# A minibinder against a flavin reductase-like protein

## The starting design and how it sits

We begin with a 77-residue helical minibinder, modelled against a flavin reductase-like domain-containing protein from Bacillota.

Target: MAFKEIEIKDLNMNPFTLIGNEWLLITAGNENKFNTMTASWGSLGVFWGKNSATIYVRQSRYTKEFIDSNDTFTLSFFSEDYKKALGICGSLSGRDVNKVEKANLTPVFDEISPYFKEAKMTMICKKMYHTDIELANFDEPKFNETMYPDKDYHTIYIAEILKVLVKE

Starting design: SEEEVFMRVMEILAKYGHPEGMTPRQMVRAMLREMGPQEVAQVLEQFMKAMEEILPDSMMAELEELLRQVREQAAQQ

Modelled complex:
């Protein structure tokens, strides 16, 4: 199946369902070495006058090494048929196993960052800013207790969406 | 089915940012926040069977001990 580039203004989707219920893969690296992780948190919007995506990555995640060492990453969205593949990518570390093979996903390298043939939509993103979640900044202390009992805080990445690919 | 149990656990743990990098204790604590100990015992046992060939033996042993503890907690309910 071929992918076609669309203008972001032509997107017709609900980000709360797309991200929170359907989830996505965050992928970074290149054809020599890359890694991916499943995410159910994020946002799509406009920041600094740019169409942007916000992602959250725990400091312990293997994929963070690839996000930090590359200027770009991809966000890939899938139909419900691939929910098990997303579960696998979210349950295993790429340090220990080849997630992509276990999930039966086909990596594609015809863009600046890897993505997947099976995705229904992929966003090519370029980092603009990042910051760590810090203990001193919790306006609601219960989220530190609930989400970070081991102090494995997320890094927040804000990235410009350069290109949106949809499966024809 | 094994797939249904696997996905049920993954959906629960998604509320905590997915389980990659979680210790077995962290995973069981997250499950106990979302369901009672009787249900955790059932779901955890099925999840362990589904993941038996994937997880390291040391992690499986730790999950077995946690399952025993959860069953004791369930028996006190």
């Amino acid at each position: 199946m071929a992918f076609k580039e669309i203008e972001i203004k032509d997107l017709n989707m609900n980000p709360f369902t797309l991200i929170g219920n359907e989830w996505l893969l965050i992928t970074a690296g290149n054809e020599n070495k890359f890694n991916t992780m499943t995410a159910s948190w994020g946002s799509l919007g406009v920041f600094w006058g740019k169409n942007s995506a916000t992602i959250y990555v725990r400091q312990s995640r293997y994929t963070k090494e690839f996000i930090d060492s590359n200027d770009t990453f991809t966000l890939s969205f899938f139909s419900e048929d691939y929910k098990k593949a997303l579960g696998i990518c979210g349950s295993l570390s790429g340090r220990d196993v080849n997630k992509v093979e276990k999930a039966n996903l086909t990596p594609v390298f015809d863009e600046i960052s890897p993505y997947f043939k099976e995705a229904k939509m992929t966003m090519i993103c370029k980092k603009m800013y990042h910051t760590d979640i810090e203990l001193a900044n919790f306006d609601e202390p219960k989220f530190n207790e609930t989400m970070y009992p081991d102090k494995d805080y997320h890094t927040i990445y804000i990235a410009e969406i350069l290109k949106v690919l949809v499966k024809e | 089915s094994e797939e249904e149990v696997f996905m049920r656990v993954m959906e629960i743990l998604a509320k905590y940012g997915h389980p990659e990098g979680m210790t077995p204790r962290q995973m069981v604590r997250a499950m106990l926040r979302e369901m009672g100990p009787q249900e955790v015992a059932q779901v955890l046992e099925q999840f362990m069977k589904a993941m038996e060939e994937i997880l390291p033996d040391s992690m499986m042993a730790e999950l077995e001990e946690l399952l025993r503890q959860v069953r004791e907690q369930a028996a006190q309910q």

The binder's first helix lies across the target's Trp23 and the stretch from Lys83 to Ser91. The loop that follows runs between the target's Thr38, Arg61 and Gly90, and the second helix reaches the target's Asp150.

Every structure here is computed, and each change in binding reflects a model's assessment of the interface, not a measurement. We compare each design with the current lead, the best so far, beginning with the starting design.

## The first helix and its loop

We first change phenylalanine 6 to leucine and methionine 7 to glutamine. Predicted affinity falls. The ring at 6 lies against the target's Gly87, Ile88 and Ser91, whereas leucine reaches only Lys84. Glutamine gives up methionine's packing, including that on the target's Trp23. This patch seems to prefer large nonpolar side chains.

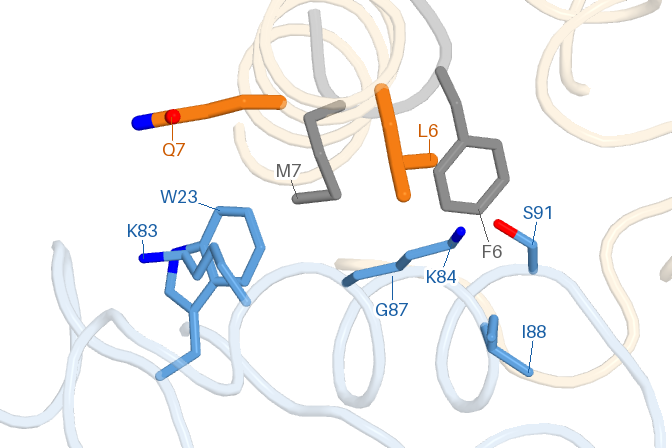
Phenylalanine 6 to leucine and methionine 7 to glutamine near the target's Trp23 and Gly87, with old side chains gray, new ones orange and target residues blue. Each close-up shows one of several predicted models, with close polar atoms joined by dashes; the discussion ignores those that don't recur across predictions.

Next come glutamate 20 to tyrosine and arginine 33 to glutamate, and again predicted affinity drops. Tyrosine keeps the backbone hydrogen bonds to the target's Arg61 and Gly90 but cannot replace the salt bridge to Lys99. Binder position 33 has little contact either way.

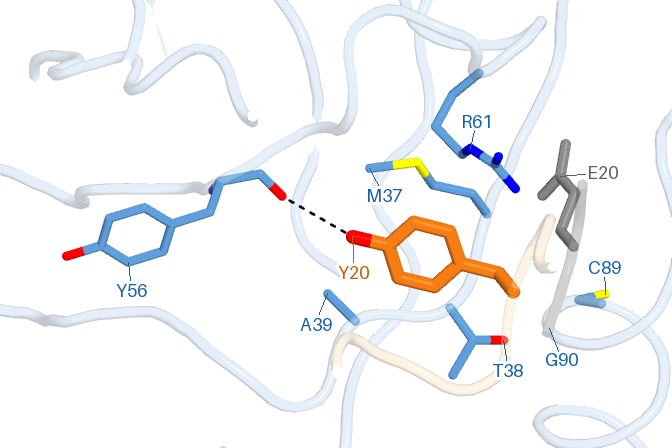
Glutamate 20 to tyrosine, beside the target's Met37, Arg61 and Gly90.

With histidine 18 to tyrosine and proline 19 to methionine, predicted affinity rises. The binder shifts: methionine takes over histidine's packing on the target's Trp23 and Thr38, while tyrosine settles against Arg58. A flexible nonpolar chain plausibly suits that indole ring, though we cannot divide the credit. This pair goes into the current lead.

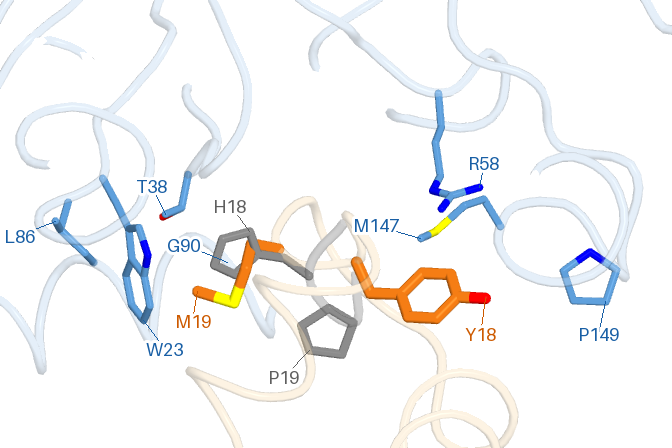
Histidine 18 to tyrosine and proline 19 to methionine, near the target's Trp23, Thr38 and Arg58.

Changing glutamate 11 to isoleucine and glutamate 20 to glutamine lowers predicted affinity. As the binder moves, position 11 leaves the target's Trp23 for Asn21. Glutamine finds hydrogen bonds to the backbone of the target's Ser40, Trp41 and Tyr56, but the links to Arg61 and Gly90 disappear. New bonds need not make up for old ones.

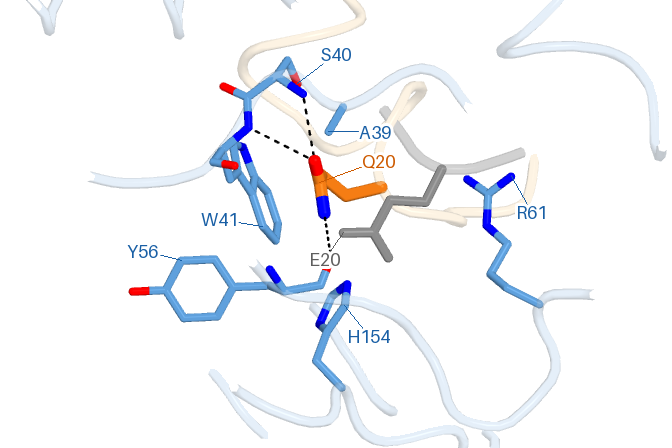
Glutamate 20 to glutamine near the target's Ser40, Trp41 and Tyr56, with the old binder laid onto the new pose.

## The rim

Arginine 33 to glutamine, with glutamine 46 to glutamate, leaves predicted affinity about level, so the current lead stands. Position 33 loses a hydrogen bond to the backbone of the target's Thr146, apparently a dispensable one. Position 46 has no lasting contact.

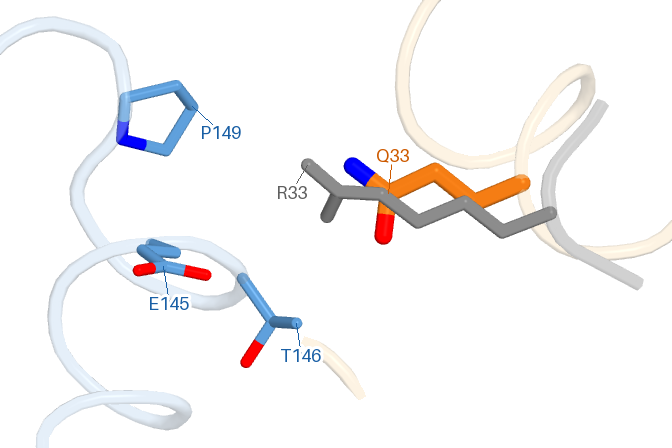
Arginine 33 to glutamine, beside the target's Thr146.

For methionine 22 to glutamine and isoleucine 54 to glutamate, predicted affinity hardly moves, and neither is kept. Packing on the target's Ser91 and Ile88, respectively, fades to a graze, suggesting that these edge positions tolerate polar residues.

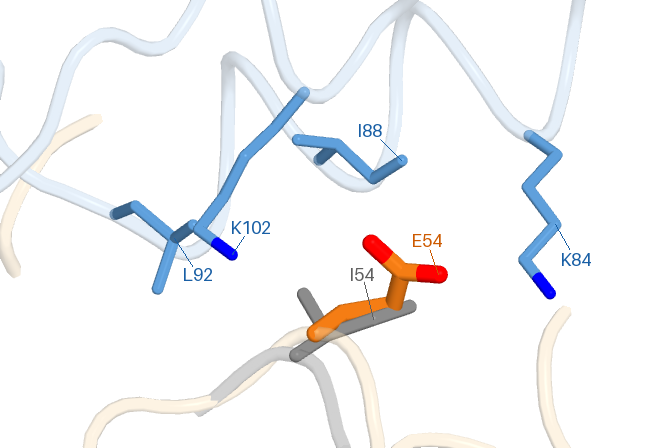
Isoleucine 54 to glutamate, near the target's Ile88, Leu92 and Lys102.

## Around the target's Trp23 and Arg61

Now we combine alanine 14 to valine, methionine 22 to glutamate and arginine 29 to lysine. Predicted affinity declines. Valine still meets the target's Trp23 but loses a backbone hydrogen bond to Ser40, perhaps through crowding. Glutamate trades packing on the target's Ser91 for a salt bridge to Arg61, and lysine keeps the bridge to Asp150 but leaves Pro149.

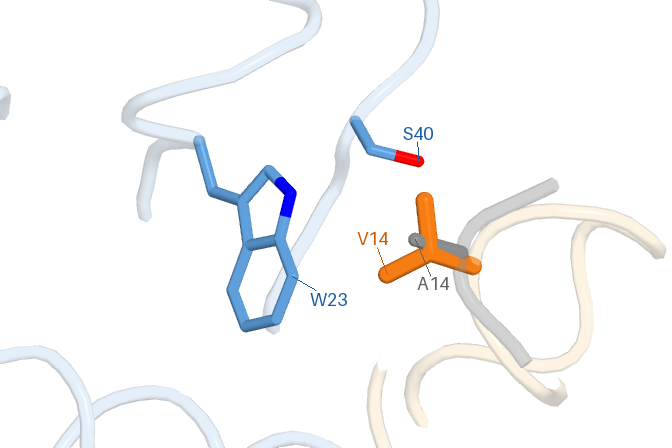
Alanine 14 to valine, beside the target's Trp23 and Ser40.

Phenylalanine 6 to isoleucine, methionine 10 to glutamate and alanine 14 to asparagine together reduce predicted affinity. The binder shifts, and isoleucine has no stable partner. Glutamate pairs with the target's Lys83 but approaches the like-charged Glu80, while asparagine hydrogen-bonds to Ser40 and Trp41. Binder positions 7, 10 and 14 all leave the target's Trp23, probably a poor exchange.

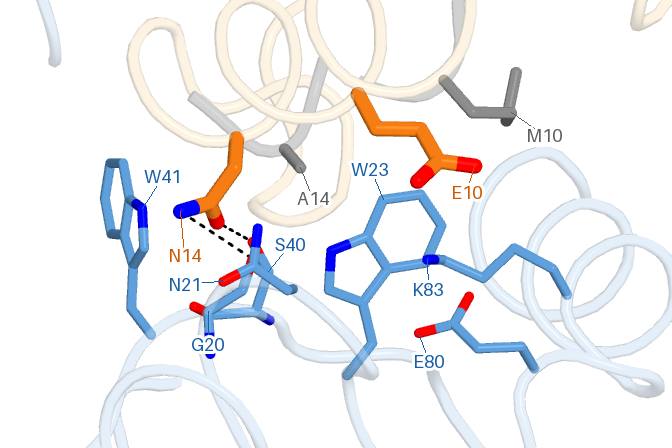
Alanine 14 to asparagine and methionine 10 to glutamate, near the target's Trp23, Ser40, Glu80 and Lys83.

Predicted affinity falls sharply with glutamate 20 to methionine and isoleucine 54 to glutamine. Methionine still packs on the target's Met37 and Arg61, but the acid and the backbone bond to Gly90 are gone. Glutamine loses the target's Ile88. Since a polar residue at 54 was tolerated earlier, suspicion rests on position 20.

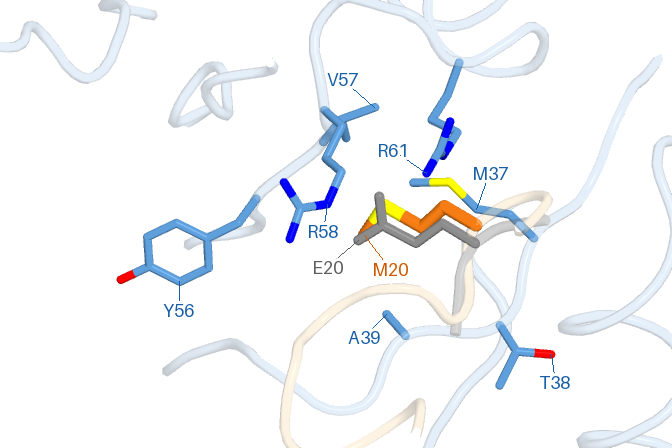
Glutamate 20 to methionine, beside the target's Met37 and Arg61.

Take methionine 19 to serine, glycine 21 to asparagine and glutamine 26 to glutamate: predicted affinity goes down. All three find polar contacts, serine and glutamate with the target's Arg61 and asparagine with the Leu92 backbone. But serine leaves the target's Trp23 and Thr38, and glutamate sits near the acidic Asp150 and Asp152. Lost packing is one likely cost.

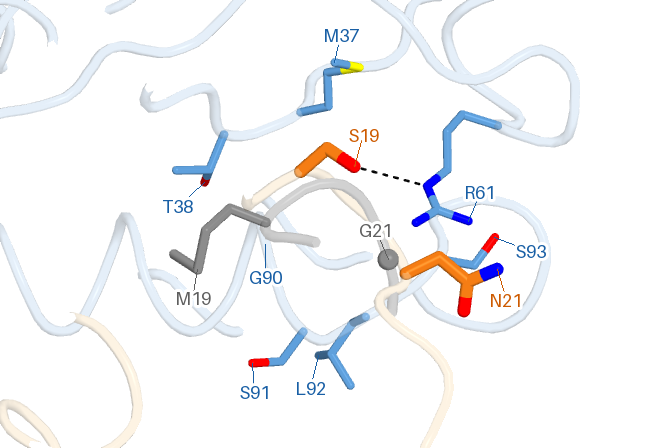
Methionine 19 to serine and glycine 21 to asparagine, near the target's Thr38, Arg61 and Leu92.

Glutamate 20 to alanine and glutamine 26 to asparagine leave predicted affinity essentially unchanged, and the current lead stays. Alanine preserves the backbone bonds to the target's Arg61 and Gly90, while asparagine hydrogen-bonds to Asp150. A long side chain at 20 seems unnecessary.

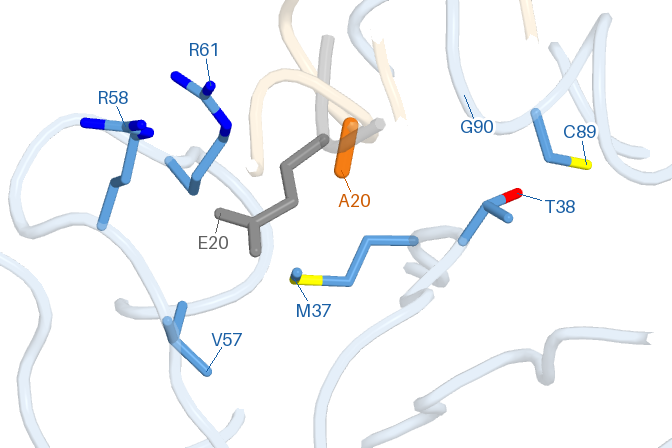
Glutamate 20 to alanine, near the target's Met37, Arg61 and Gly90.

## The loop and the second helix

When we change glutamate 20 to aspartate and arginine 29 to tyrosine, predicted affinity rises. The shorter acid forms a salt bridge with the target's Arg61, although the Gly90 bond drops out here. Tyrosine gives up the bridge to the target's Asp150, stays on Pro149 and hydrogen-bonds to the backbone of Glu145 and Thr146. Either could help, and both join the current lead.

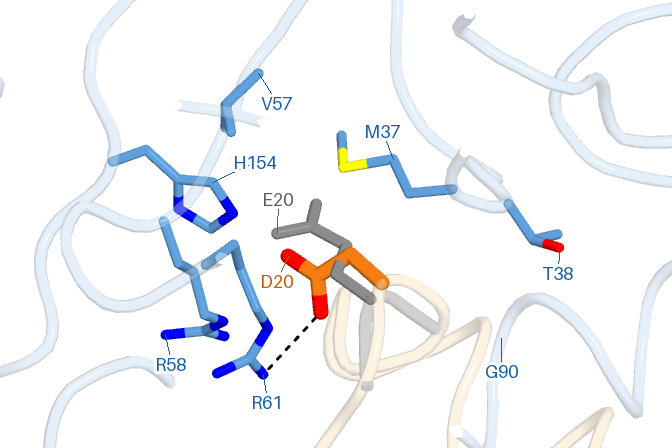
Glutamate 20 to aspartate, beside the target's Met37 and Arg61.

Serine 1 to glycine, glutamine 26 to glutamate and methionine 59 to lysine also raise predicted affinity, and we keep all three. Position 1 stays clear of the target. Lysine turns a glancing contact into a salt bridge with the target's Asp96. Glutamate swaps its predecessor's hydrogen bonds for a bridge to the target's Arg61, despite nearby Asp152, while the binder's Asp20 loses its own. The same mutation at 26 accompanied a fall earlier, so its individual value is uncertain.

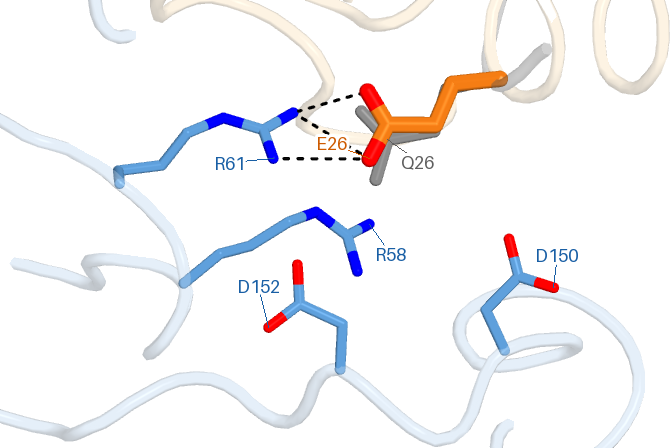
Glutamine 26 to glutamate, among the target's Arg61, Asp150 and Asp152.

Aspartate 20 to methionine with arginine 25 to leucine brings a steep fall in predicted affinity. In the current lead, Asp20 bonds to the target's Thr63, Gly90 and Lys99. Methionine loses all three, and neighboring backbone bonds go too. Leucine also removes a salt bridge to the target's Asp150. Both sites appear to want charge, though their effects are entangled.

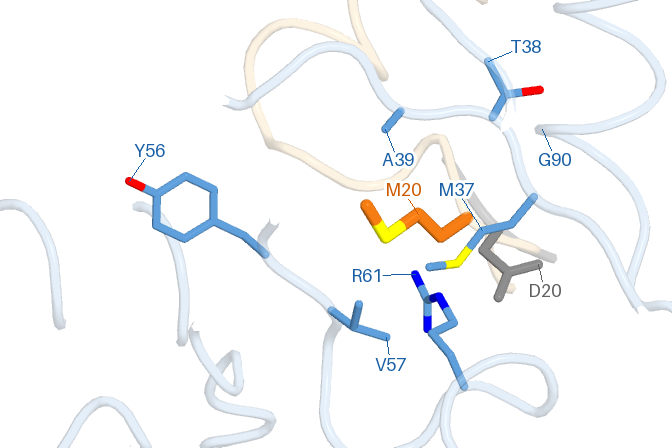
Aspartate 20 to methionine, near the target's Met37, Arg61 and Gly90.

We try tyrosine 18 to glutamine and glutamate 26 back to glutamine, and predicted affinity decreases. Without its ring, position 18 only brushes the target's Arg58. Position 26 returns from a salt bridge to hydrogen bonds, and the binder's Arg25 loses its bridge to the target's Asp150.

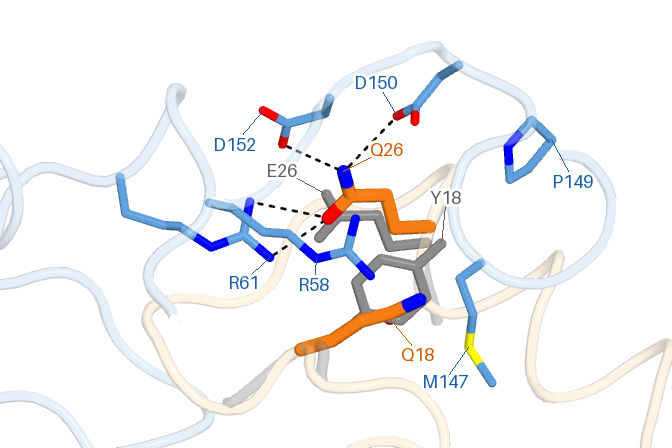
Tyrosine 18 to glutamine and glutamate 26 to glutamine, near the target's Arg58, Arg61 and Asp150.

## The aromatic contacts and the periphery

Phenylalanine 6 to leucine, this time with tyrosine 18 to histidine, lowers predicted affinity. Leucine keeps the target's Gly87 but loses Lys84 and Ile88. Histidine hydrogen-bonds to the target's Arg58 instead of packing against it. Broad rings may simply cover these surfaces better.

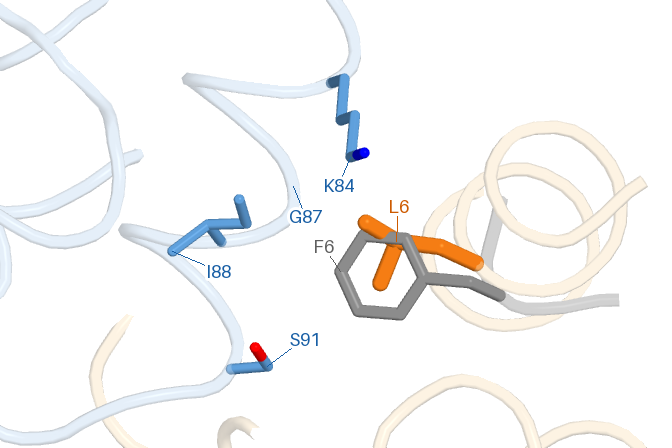
Phenylalanine 6 to leucine, near the target's Lys84, Gly87 and Ile88.

Predicted affinity climbs with methionine 22 to valine and isoleucine 54 to leucine, making this the current lead. Valine packs on the target's Ser91 as methionine does, and leucine loosens the contact with Leu92. The contacts do not explain the gain.

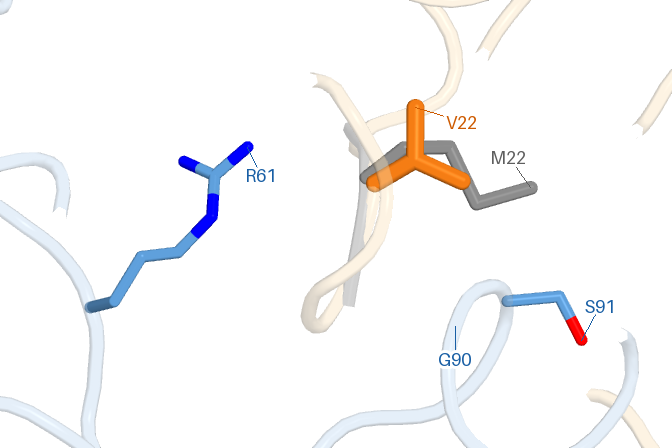
Methionine 22 to valine, beside the target's Ser91.

Methionine 35 to leucine and glutamine 38 to alanine send predicted affinity far down. Neither position has a lasting target contact, before or after. Yet the binder shifts, and its Phe6 leaves the target's Gly87 and Ile88. The cause may lie within the binder's own fold.

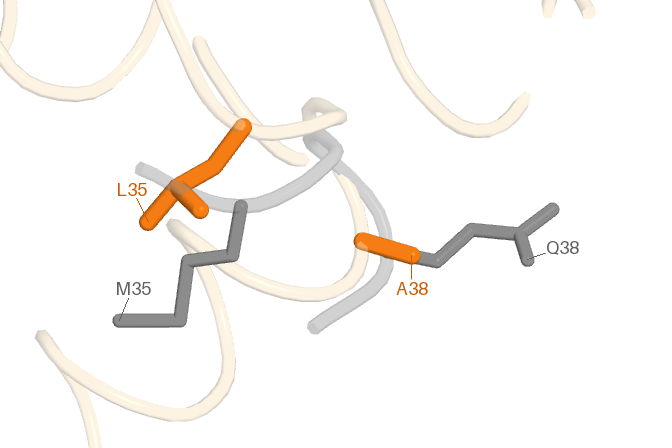
Methionine 35 to leucine and glutamine 38 to alanine, with the old binder laid onto the new pose and no target residue close enough to draw.

## What this target asks of a binder

The best design overall is the one that introduces Val22 and Leu54. It also carries Gly1, Tyr18, Met19, Asp20, Glu26, Tyr29 and Lys59. Its interface is confidently modelled, and its predicted affinity is far above the starting design's.

Final design: GEEEVFMRVMEILAKYGYMDGVTPREMVYAMLREMGPQEVAQVLEQFMKAMEELLPDSKMAELEELLRQVREQAAQQ

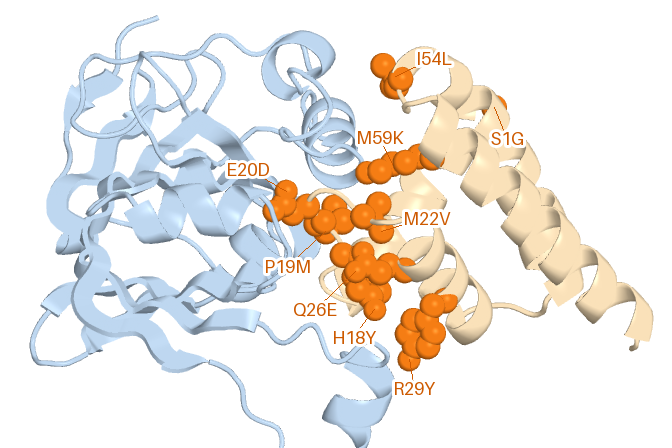
The final complex, with the target pale blue, the binder pale orange and side chains that differ from the start as orange spheres.

Because the mutations come in groups, these lessons are inferences. The predictions favor nonpolar cover for the target's Trp23 and the helix around Gly87, supplied by the binder's Phe6, Met7, Met10, a small Ala14 and Met19. They favor tyrosine at 18 against the target's Arg58, and tyrosine at 29 against Pro149.

At binder position 20 they favor a short acid near the target's Thr63 and Lys99, with the surrounding loop backbone bonded to Thr38, Arg61, Gly90 and Leu92. Around this center, the binder's Arg25, Glu26 and Lys59 pair with the target's Asp150, Arg61 and Asp96, respectively. Positions 22 and 54 look more tolerant.

The predictions argue against large uncharged residues at 20, smaller replacements for the rings at 6 and 18, and trading packing on the target's Trp23 for polar contacts. They also counsel care at binder positions 35 and 38, where mutations away from the target can move the whole interface.